Side-chain preferences of a helical minibinder against TusB

The surface covered by the binder consisted of helices, neighbouring strands and a loop on the sulfur transfer complex subunit TusB from Pasteurellaceae. It presented aromatic and aliphatic side chains alongside polar and acidic ones, and the 63-residue minibinder lay against it with two helices. All structures were computed rather than measured, as was every verdict on whether a mutation increased, reduced or maintained binding.

Target sequence: MLYTISRADYDSNQLQAIVSQFTENDAIVLWQDGVLQAVKNPQFFANCANVFVLETDLQARGLTTSLPVISFAALVEISEHFYPQIAL

Starting binder sequence: SIAILLFLQHLLRRIIAAKRDSQAARAKVRSGRDRAFYQQKINEYQATIEMIERLILRTLAAL

Folding the sequences together gives this model.
């Protein structure tokens, strides 16, 4: 599945618990305000096989991350391999 | 499949806006290097728009 994280204000224990259940057949995209999770809680994603941060939303907020950063074109390609999408 | 279509339509709107913003930025800069930079971004966004449009049509045909 493709999970999208669009908000900055998730309950940290709940988000970590959800993310800990993901497998190599799942992908996570941090986009919109969800890019703040890559800065606030990068450790939640340390064991995720497929975590991605949308470049446009990261740059618009003046943020940097050590997590993988992707373009819109790469996100379209990822959405062909990981489906359906589920907004968290 | 409706969820995939809504996701692709959301991306399409985002990329069209990003292309428009790059066109506006290109119009404000004067150096050939800066104009070429924004032109490259416009071209990349246009190629991505065309890819998404093909994917939307494929998704609709599968309904």
């Amino acid at each position: 599945m493709l999970y999208t994280i669009s908000r900055a204000d998730y309950d940290s224990n709940q988000l970590q618990a959800i993310v800990s259940q993901f497998t190599e057949n799942d992908a996570i995209v941090l986009w919109q305000d969800g890019v703040l999770q890559a800065v606030k809680n990068p450790q939640f994603f340390a064991n995720c096989a497929n975590v991605f941060v949308l470049e446009t939303d990261l740059q618009a907020r003046g943020l940097t991350t050590s997590l993988p950063v992707i373009s819109f074109a790469a996100l379209v390609e990822i959405s062909e391999h990981f489906y359906p999408q589920i907004a968290l | 499949s409706i969820a995939i279509l809504l996701f692709l339509q959301h991306l399409l709107r985002r990329i069209i806006a990003a292309k428009r913003d790059s066109q506006a930025a290109r119009a404000k800069v004067r150096s050939g290097r800066d104009r070429a930079f924004y032109q490259q971004k416009i071209n990349e966004y246009q190629a991505t728009i065309e890819m998404i449009e093909r994917l939307i049509l494929r998704t609709l045909a599968a309904l």

Each round applied one or two binder mutations to the baseline, meaning the best design up to that point, and compared the variant with it.

The first round tried T48I in the binder's second helix, where threonine rested against target Phe72 and Ala73. The variant ranked far lower than the starting design and was dropped. It could not be placed reliably on the target, so the cause was uncertain, but the larger isoleucine may have lacked room against the target helix.

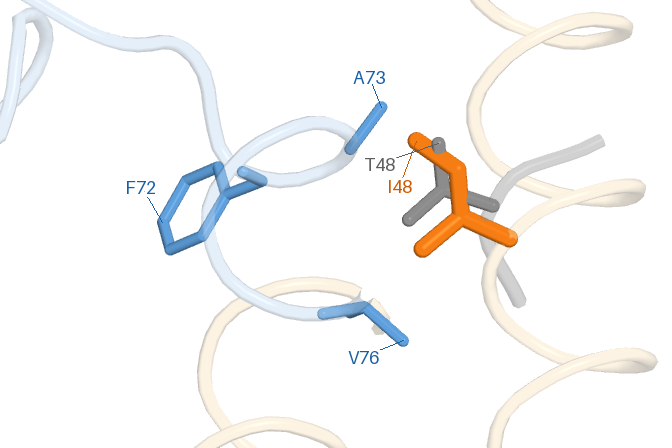
T48I is shown with target Phe72, Ala73 and Val76, with the old side chain in gray, the new one in orange and target residues in blue. The close-ups each come from a single predicted structure, whose polar contacts are dashed; the text goes by what most predictions agree on, which may be fewer bonds.

Round two moved one turn along the same helix with M51F, replacing a methionine that touched target Ala73 and Val76. This was predicted to weaken binding greatly and was not kept. No dependable bound arrangement emerged. A rigid aromatic ring may have fitted poorly where a flexible chain could follow the surface.

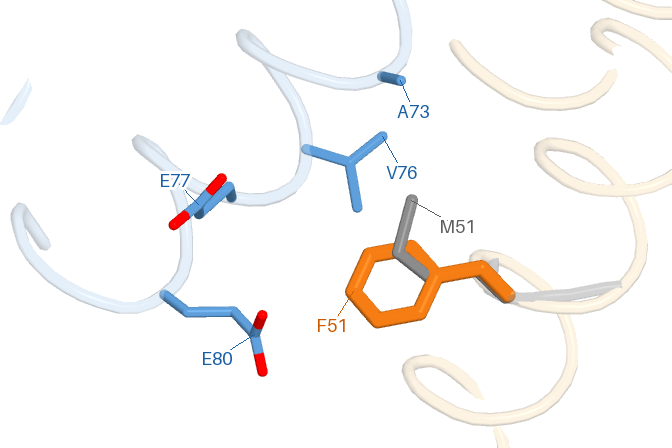
M51F is overlaid on the baseline's pose near target Ala73, Val76, Glu77 and Glu80.

In round three, R14N/I52F altered both helices. Binder Arg14 had formed a salt bridge with target Asp57 and leaned on Phe72, while binder Ile52 had contacted target Val76. The pair came out far behind in the prediction, leaving the baseline unchanged. The model of the complex was too uncertain to interpret, and the loss could not be assigned to either mutation.

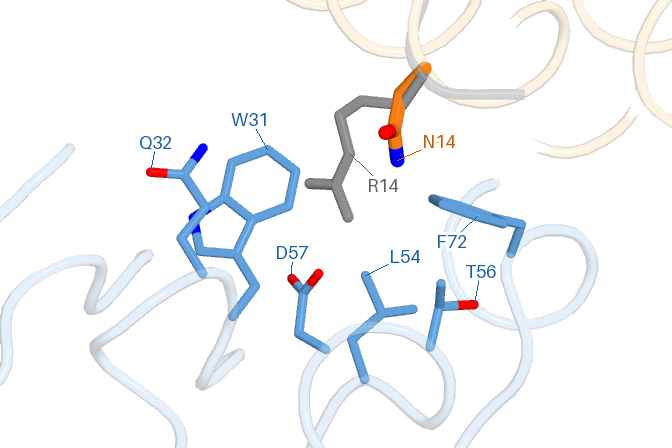
R14N is superimposed on the baseline's pose among target Trp31, Gln32, Asp57 and Phe72.

Round four combined I4Y/H10E in the first helix. Binder Ile4 had lain against target Tyr83, and binder His10 had touched target Trp31 and hydrogen-bonded to Gln32. The variant ranked higher and became the baseline. The new Tyr4 contacted target Ser79 and Gln85, with a hydrogen bond to the former and a backbone hydrogen bond to the latter, whereas Glu10 only grazed target Trp31 and Gln32 in this model. Tyrosine offers both a broad ring and a hydroxyl, which plausibly suited this polar patch, but neither mutation was tested alone.

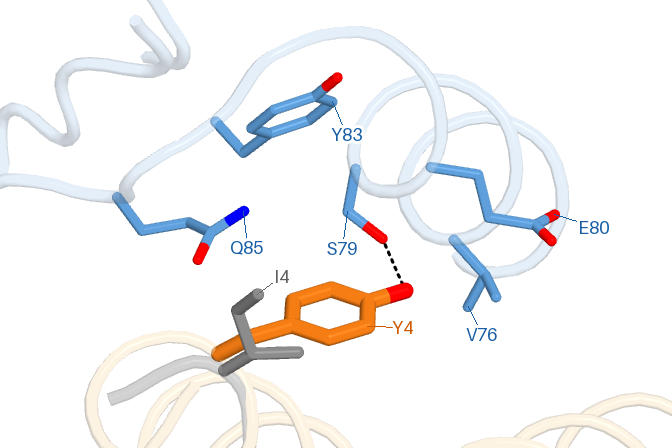
I4Y appears beside target Ser79, Tyr83 and Gln85.

Round five tested Y45M, at a second-helix tyrosine that lay against target Phe72. The mutation was predicted to be harmless but brought no advantage, so tyrosine stayed. Met45 made no lasting contact with the target, while binder Arg14 picked up one with target Gln32. The aromatic contact at position 45 therefore seemed either minor or easily compensated.

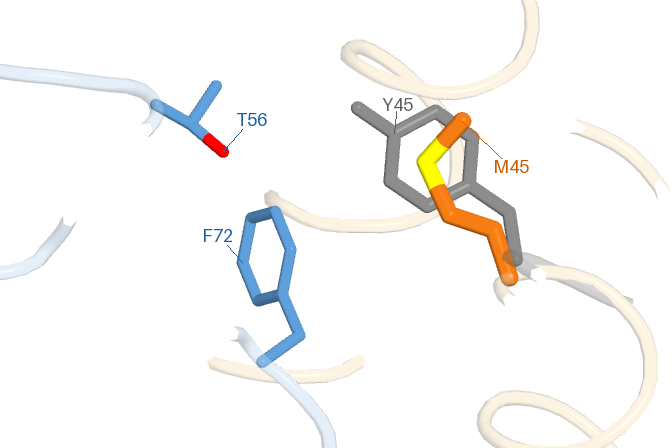
Y45M is drawn with target Thr56 and Phe72.

Round six made Y4G/L8V. Binder Tyr4 had engaged target Ser79 and Gln85, whereas Leu8 had no consistent target contact. The variant was predicted to bind much more weakly and was set aside. It yielded no trustworthy placement on the target. Glycine removes the side chain, and both glycine and valine favor helices less than the residues they replaced, so lost packing and a less stable first helix were both possible causes.

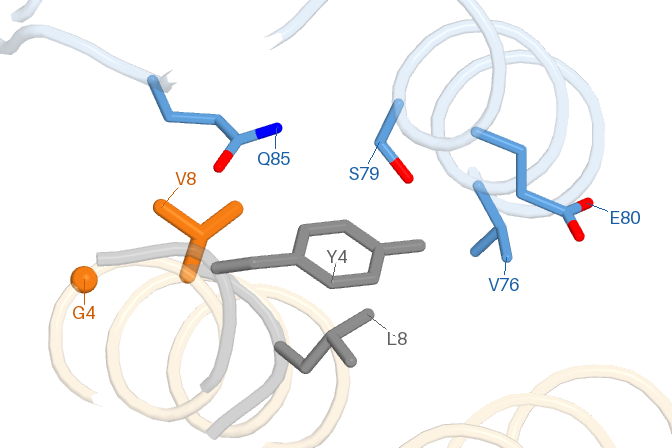
Y4G/L8V is overlaid on the baseline's pose with target Val76, Ser79, Glu80 and Gln85.

Round seven introduced R14M, replacing the arginine that paired with target Asp57 and touched Phe72. This variant came out far ahead in the prediction and became the baseline. Met14 gave up the salt bridge but nestled against target Trp31, Gln32 and Phe72, and binder Leu11 regained a contact with Trp31 seen in the starting design. A flexible, nonpolar chain probably suited the space by the two aromatic rings better than a charged group, whose salt bridge may not have repaid the cost of shedding water.

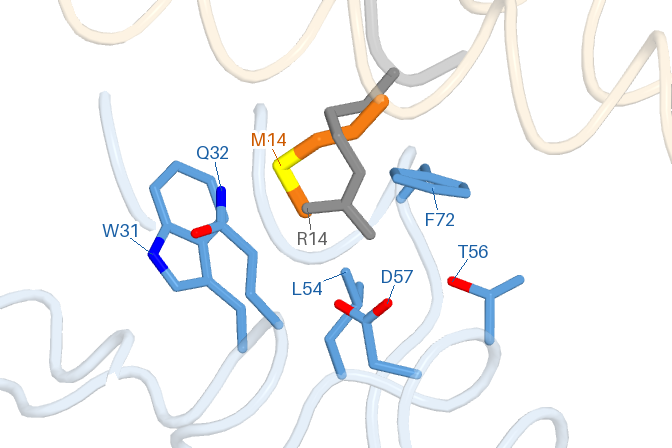
R14M is shown among target Trp31, Gln32, Asp57 and Phe72.

In round eight, F7L/I15L changed two hydrophobic residues of the first helix. Binder Phe7 had reached target Leu2, Thr4, Trp31, Leu75, Ser79 and Gln85, and binder Ile15 had touched target Phe72. The pair was predicted to be harmful and was not adopted. Leu7 retained only Trp31, while Leu15 still met Phe72. Binder Tyr4 also lost its hydrogen bond to target Ser79, although binder Leu55 gained a contact with target Glu80. The contacts suggested that leucine underfilled the site of the phenylalanine ring, but I15L could have contributed.

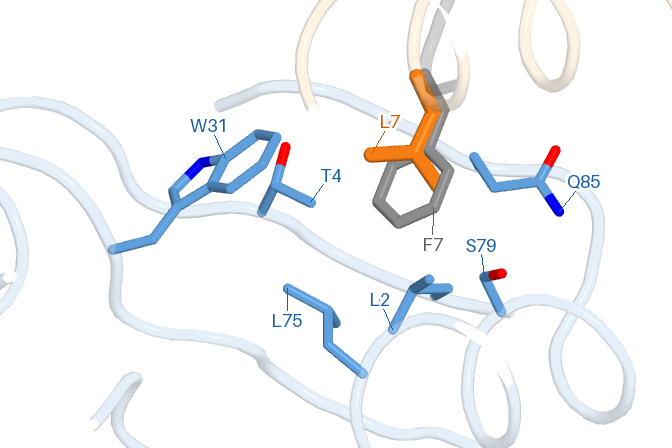
F7L is drawn with target Leu2, Thr4, Trp31, Leu75, Ser79 and Gln85.

Round nine examined Y4L, at the tyrosine that contacted and hydrogen-bonded to target Ser79 and Gln85. The variant ranked about level with the baseline, which kept its tyrosine. Leu4 lost the interactions with Ser79 but preserved both the packing and the backbone hydrogen bond at Gln85. The bond to Ser79 thus appeared dispensable when another sizeable, helix-compatible side chain occupied the position.

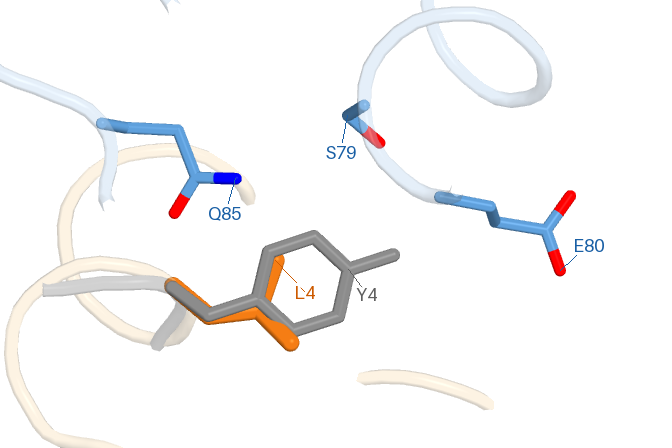
Y4L appears next to target Ser79, Glu80 and Gln85.

Round ten tried M14R/V29S. Binder Met14 had been in contact with target Trp31, Gln32 and Phe72, while Val29 sat in a binder loop with no regular target partner. Binding was predicted to be much weaker, and the baseline stood. Arg14 restored the salt bridge to target Asp57 and still touched Phe72, but neither it nor binder Leu11 contacted Trp31, and binder Tyr4 lost its backbone hydrogen bond to target Gln85. This agreed with the preference for methionine in round seven, though the effect of the loop mutation was not isolated.

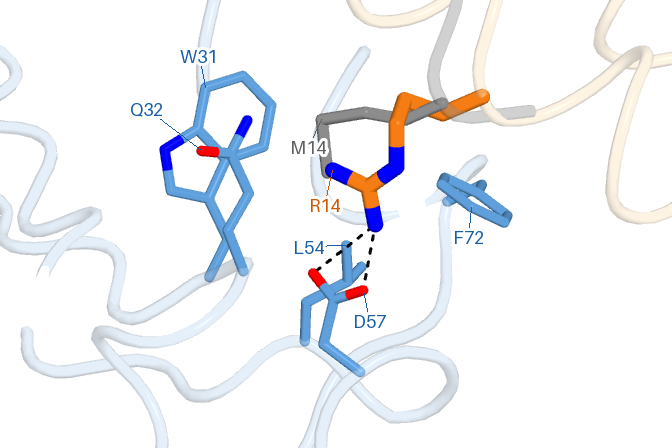
M14R is shown with target Trp31, Gln32, Leu54, Asp57 and Phe72.

Round eleven made T48W, at the threonine adjoining target Phe72 and Ala73. It was predicted to be very harmful and was discarded. Trp48 contacted target Ala73 and Val76 and no longer met Phe72. The first helix suffered too, as binder Tyr4 lost its hydrogen bond to target Ser79, Leu11 its contact with target Leu75, and Met14 its contact with target Phe72. The bulky ring probably shifted the whole binder. Together with T48I, this pointed to limited space at position 48.

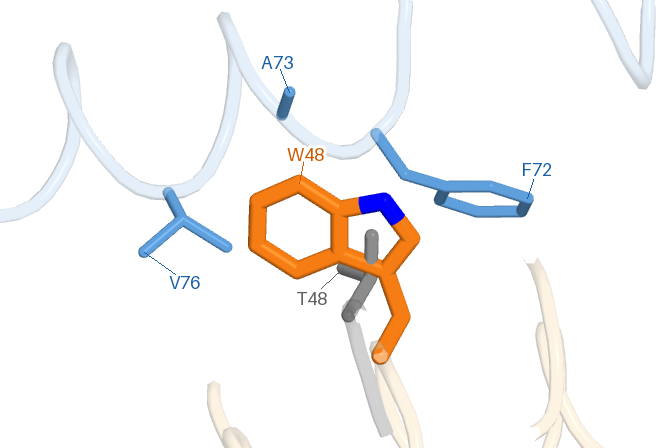
T48W is drawn against target Phe72, Ala73 and Val76.

Round twelve paired F7L/I52F, changing the binder phenylalanine that spanned the site around target Trp31 and Leu75 and the isoleucine that met target Val76. The variant ranked far lower and was not carried forward. Its position on the target was unresolved. Removing bulk from one helix while adding it to the other may have spoiled the fit, but each mutation had only ever appeared in a pair, so their separate costs remained unknown.

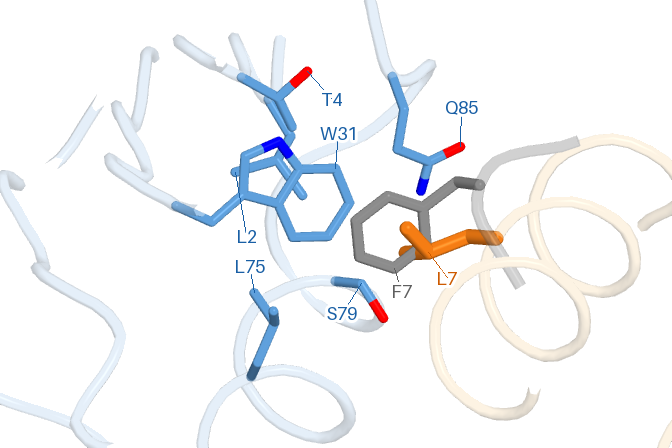
F7L appears among target Leu2, Thr4, Trp31, Leu75, Ser79 and Gln85.

Round thirteen tested E10T/M14R. In the current baseline's model, binder Glu10 touched target Trp31 and hydrogen-bonded to Gln32, and binder Met14 contacted both of these as well as Phe72. The prediction put the variant far behind, so neither mutation was kept. Thr10 held on to Trp31 without the hydrogen bond, and Arg14 again paired with target Asp57 and touched Phe72. Binder Leu11 lost target Trp31, while binder Leu55 gained target Glu80. Poorer coverage of Trp31 had now accompanied both returns to arginine and was a likely cause, although E10T may have added to the loss.

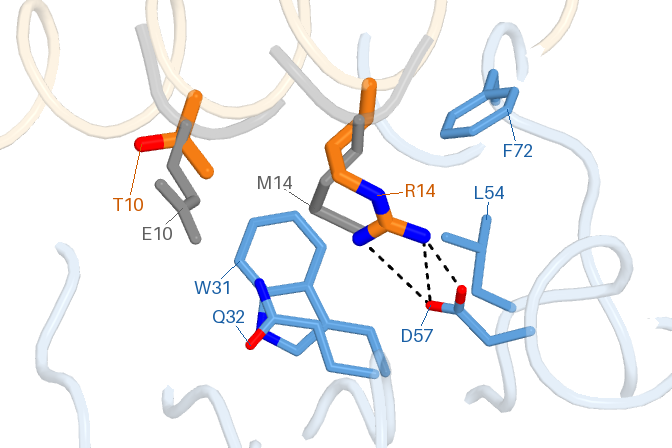
E10T/M14R is shown near target Trp31, Gln32, Asp57 and Phe72.

Round fourteen introduced M51R, at a methionine whose only target contact in this baseline was Val76. The variant was predicted to bind more tightly and became the baseline. Arg51 kept the Val76 contact and added a salt bridge to target Glu80. Its flexible hydrocarbon stem could apparently stand in for methionine, as phenylalanine had not, while its charged tip reached the acid. In contrast to position 14, the salt bridge here came without a sacrifice of packing.

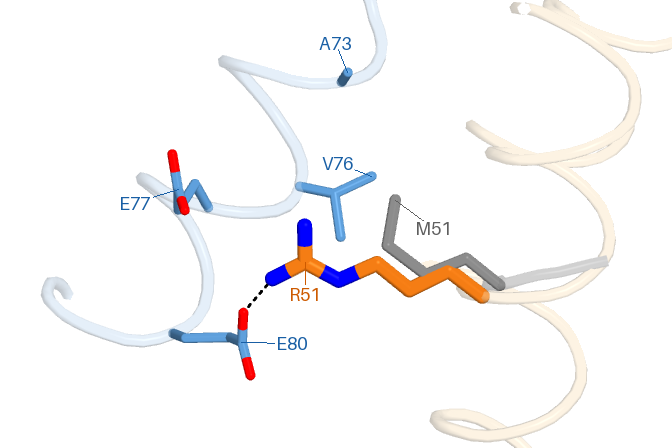
M51R is drawn with target Ala73, Val76, Glu77 and Glu80.

In round fifteen, I52V removed one carbon from a side chain resting on target Val76. Predicted binding was essentially unchanged, and isoleucine was retained. Val52 only brushed Val76, which suggested that close packing from this position contributed little.

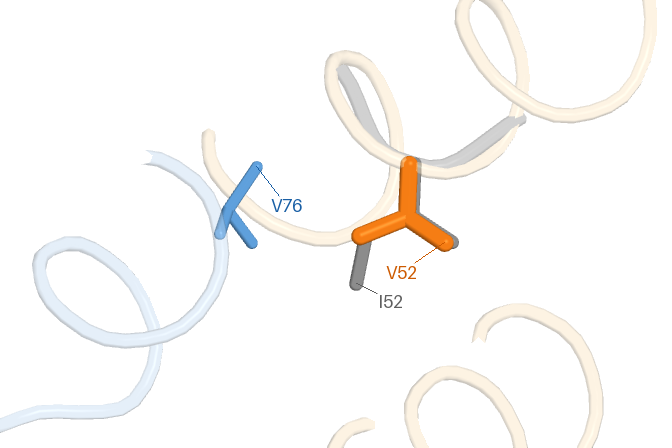
I52V appears beside target Val76.

Round sixteen made L11A, shortening a leucine that contacted target Trp31, Phe72 and Leu75. The variant came out roughly even with the baseline in the prediction and did not replace it. Ala11 scarcely reached Trp31 and Phe72. Binder Ala18 lost its contact with target Phe72, and binder Tyr45 gained one with target Thr56. The contacts did not readily explain this tolerance, although alanine's strong preference for helices may have offset some lost packing.

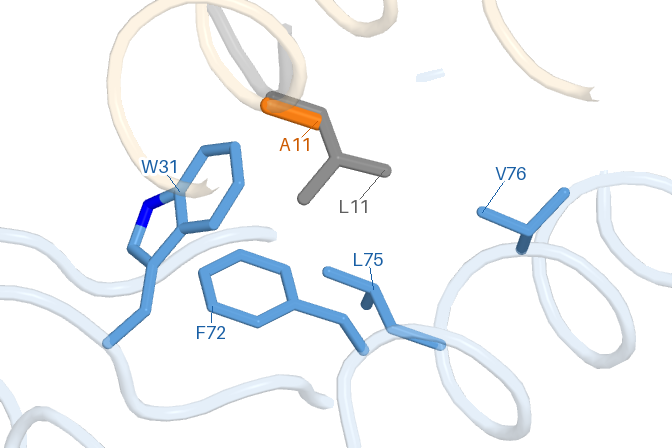
L11A is shown with target Trp31, Phe72, Leu75 and Val76.

Round seventeen tried I52K, again at the isoleucine touching target Val76. It was predicted to weaken binding sharply and was rejected. No credible bound model was obtained. Since valine had been tolerated, the likelier problem was the introduction of a long, charged side chain into a nonpolar environment, more than the loss of isoleucine's contact.

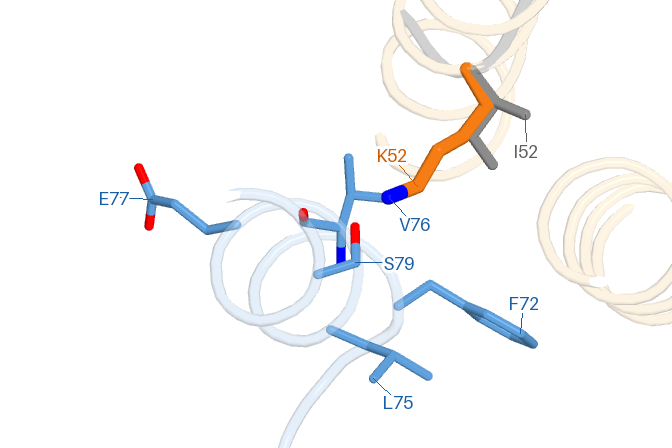
I52K is superimposed on the baseline's pose near target Phe72, Leu75, Val76, Glu77 and Ser79.

The best design overall was the baseline set in round fourteen. It carried I4Y/H10E/R14M/M51R, ranked far higher than the starting design and had a confidently predicted interface.

Final binder sequence: SIAYLLFLQELLRMIIAAKRDSQAARAKVRSGRDRAFYQQKINEYQATIERIERLILRTLAAL

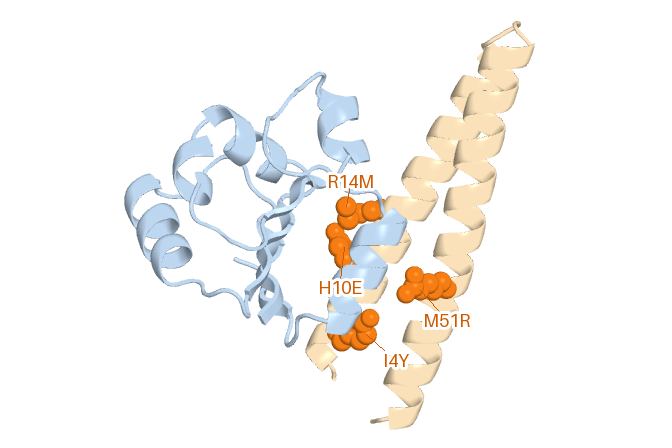
The whole final complex is shown with the target in pale blue, the binder in pale orange and the side chains that differ from the start as orange spheres.

Overall, the predictions favored a binder that covered target Trp31 and Phe72 with nonpolar side chains from its first helix. The clearest preference was for methionine at binder position 14, even at the expense of a salt bridge to target Asp57. Phenylalanine at position 7 made the broadest contact and seemed worth keeping, although the evidence came from paired mutations. Binder Tyr4 and Glu10 were favored as a pair, with leucine serving about equally at position 4 against target Gln85. On the second helix, the predictions favored a small threonine at 48, isoleucine or valine at 52, and arginine at 51 to span target Val76 and Glu80. Binder Lys41 and Arg58 formed salt bridges with target Glu55 and Glu80, respectively, in the final model, but were never varied.

Binder positions 11 and 45 were more forgiving than their contacts implied, accepting alanine and methionine, respectively. The predictions argued against arginine at 14, larger side chains at 48, phenylalanine at 51 and lysine at 52. On the less direct evidence of paired mutations, they also disfavored glycine at 4, leucine at 7 and phenylalanine at 52.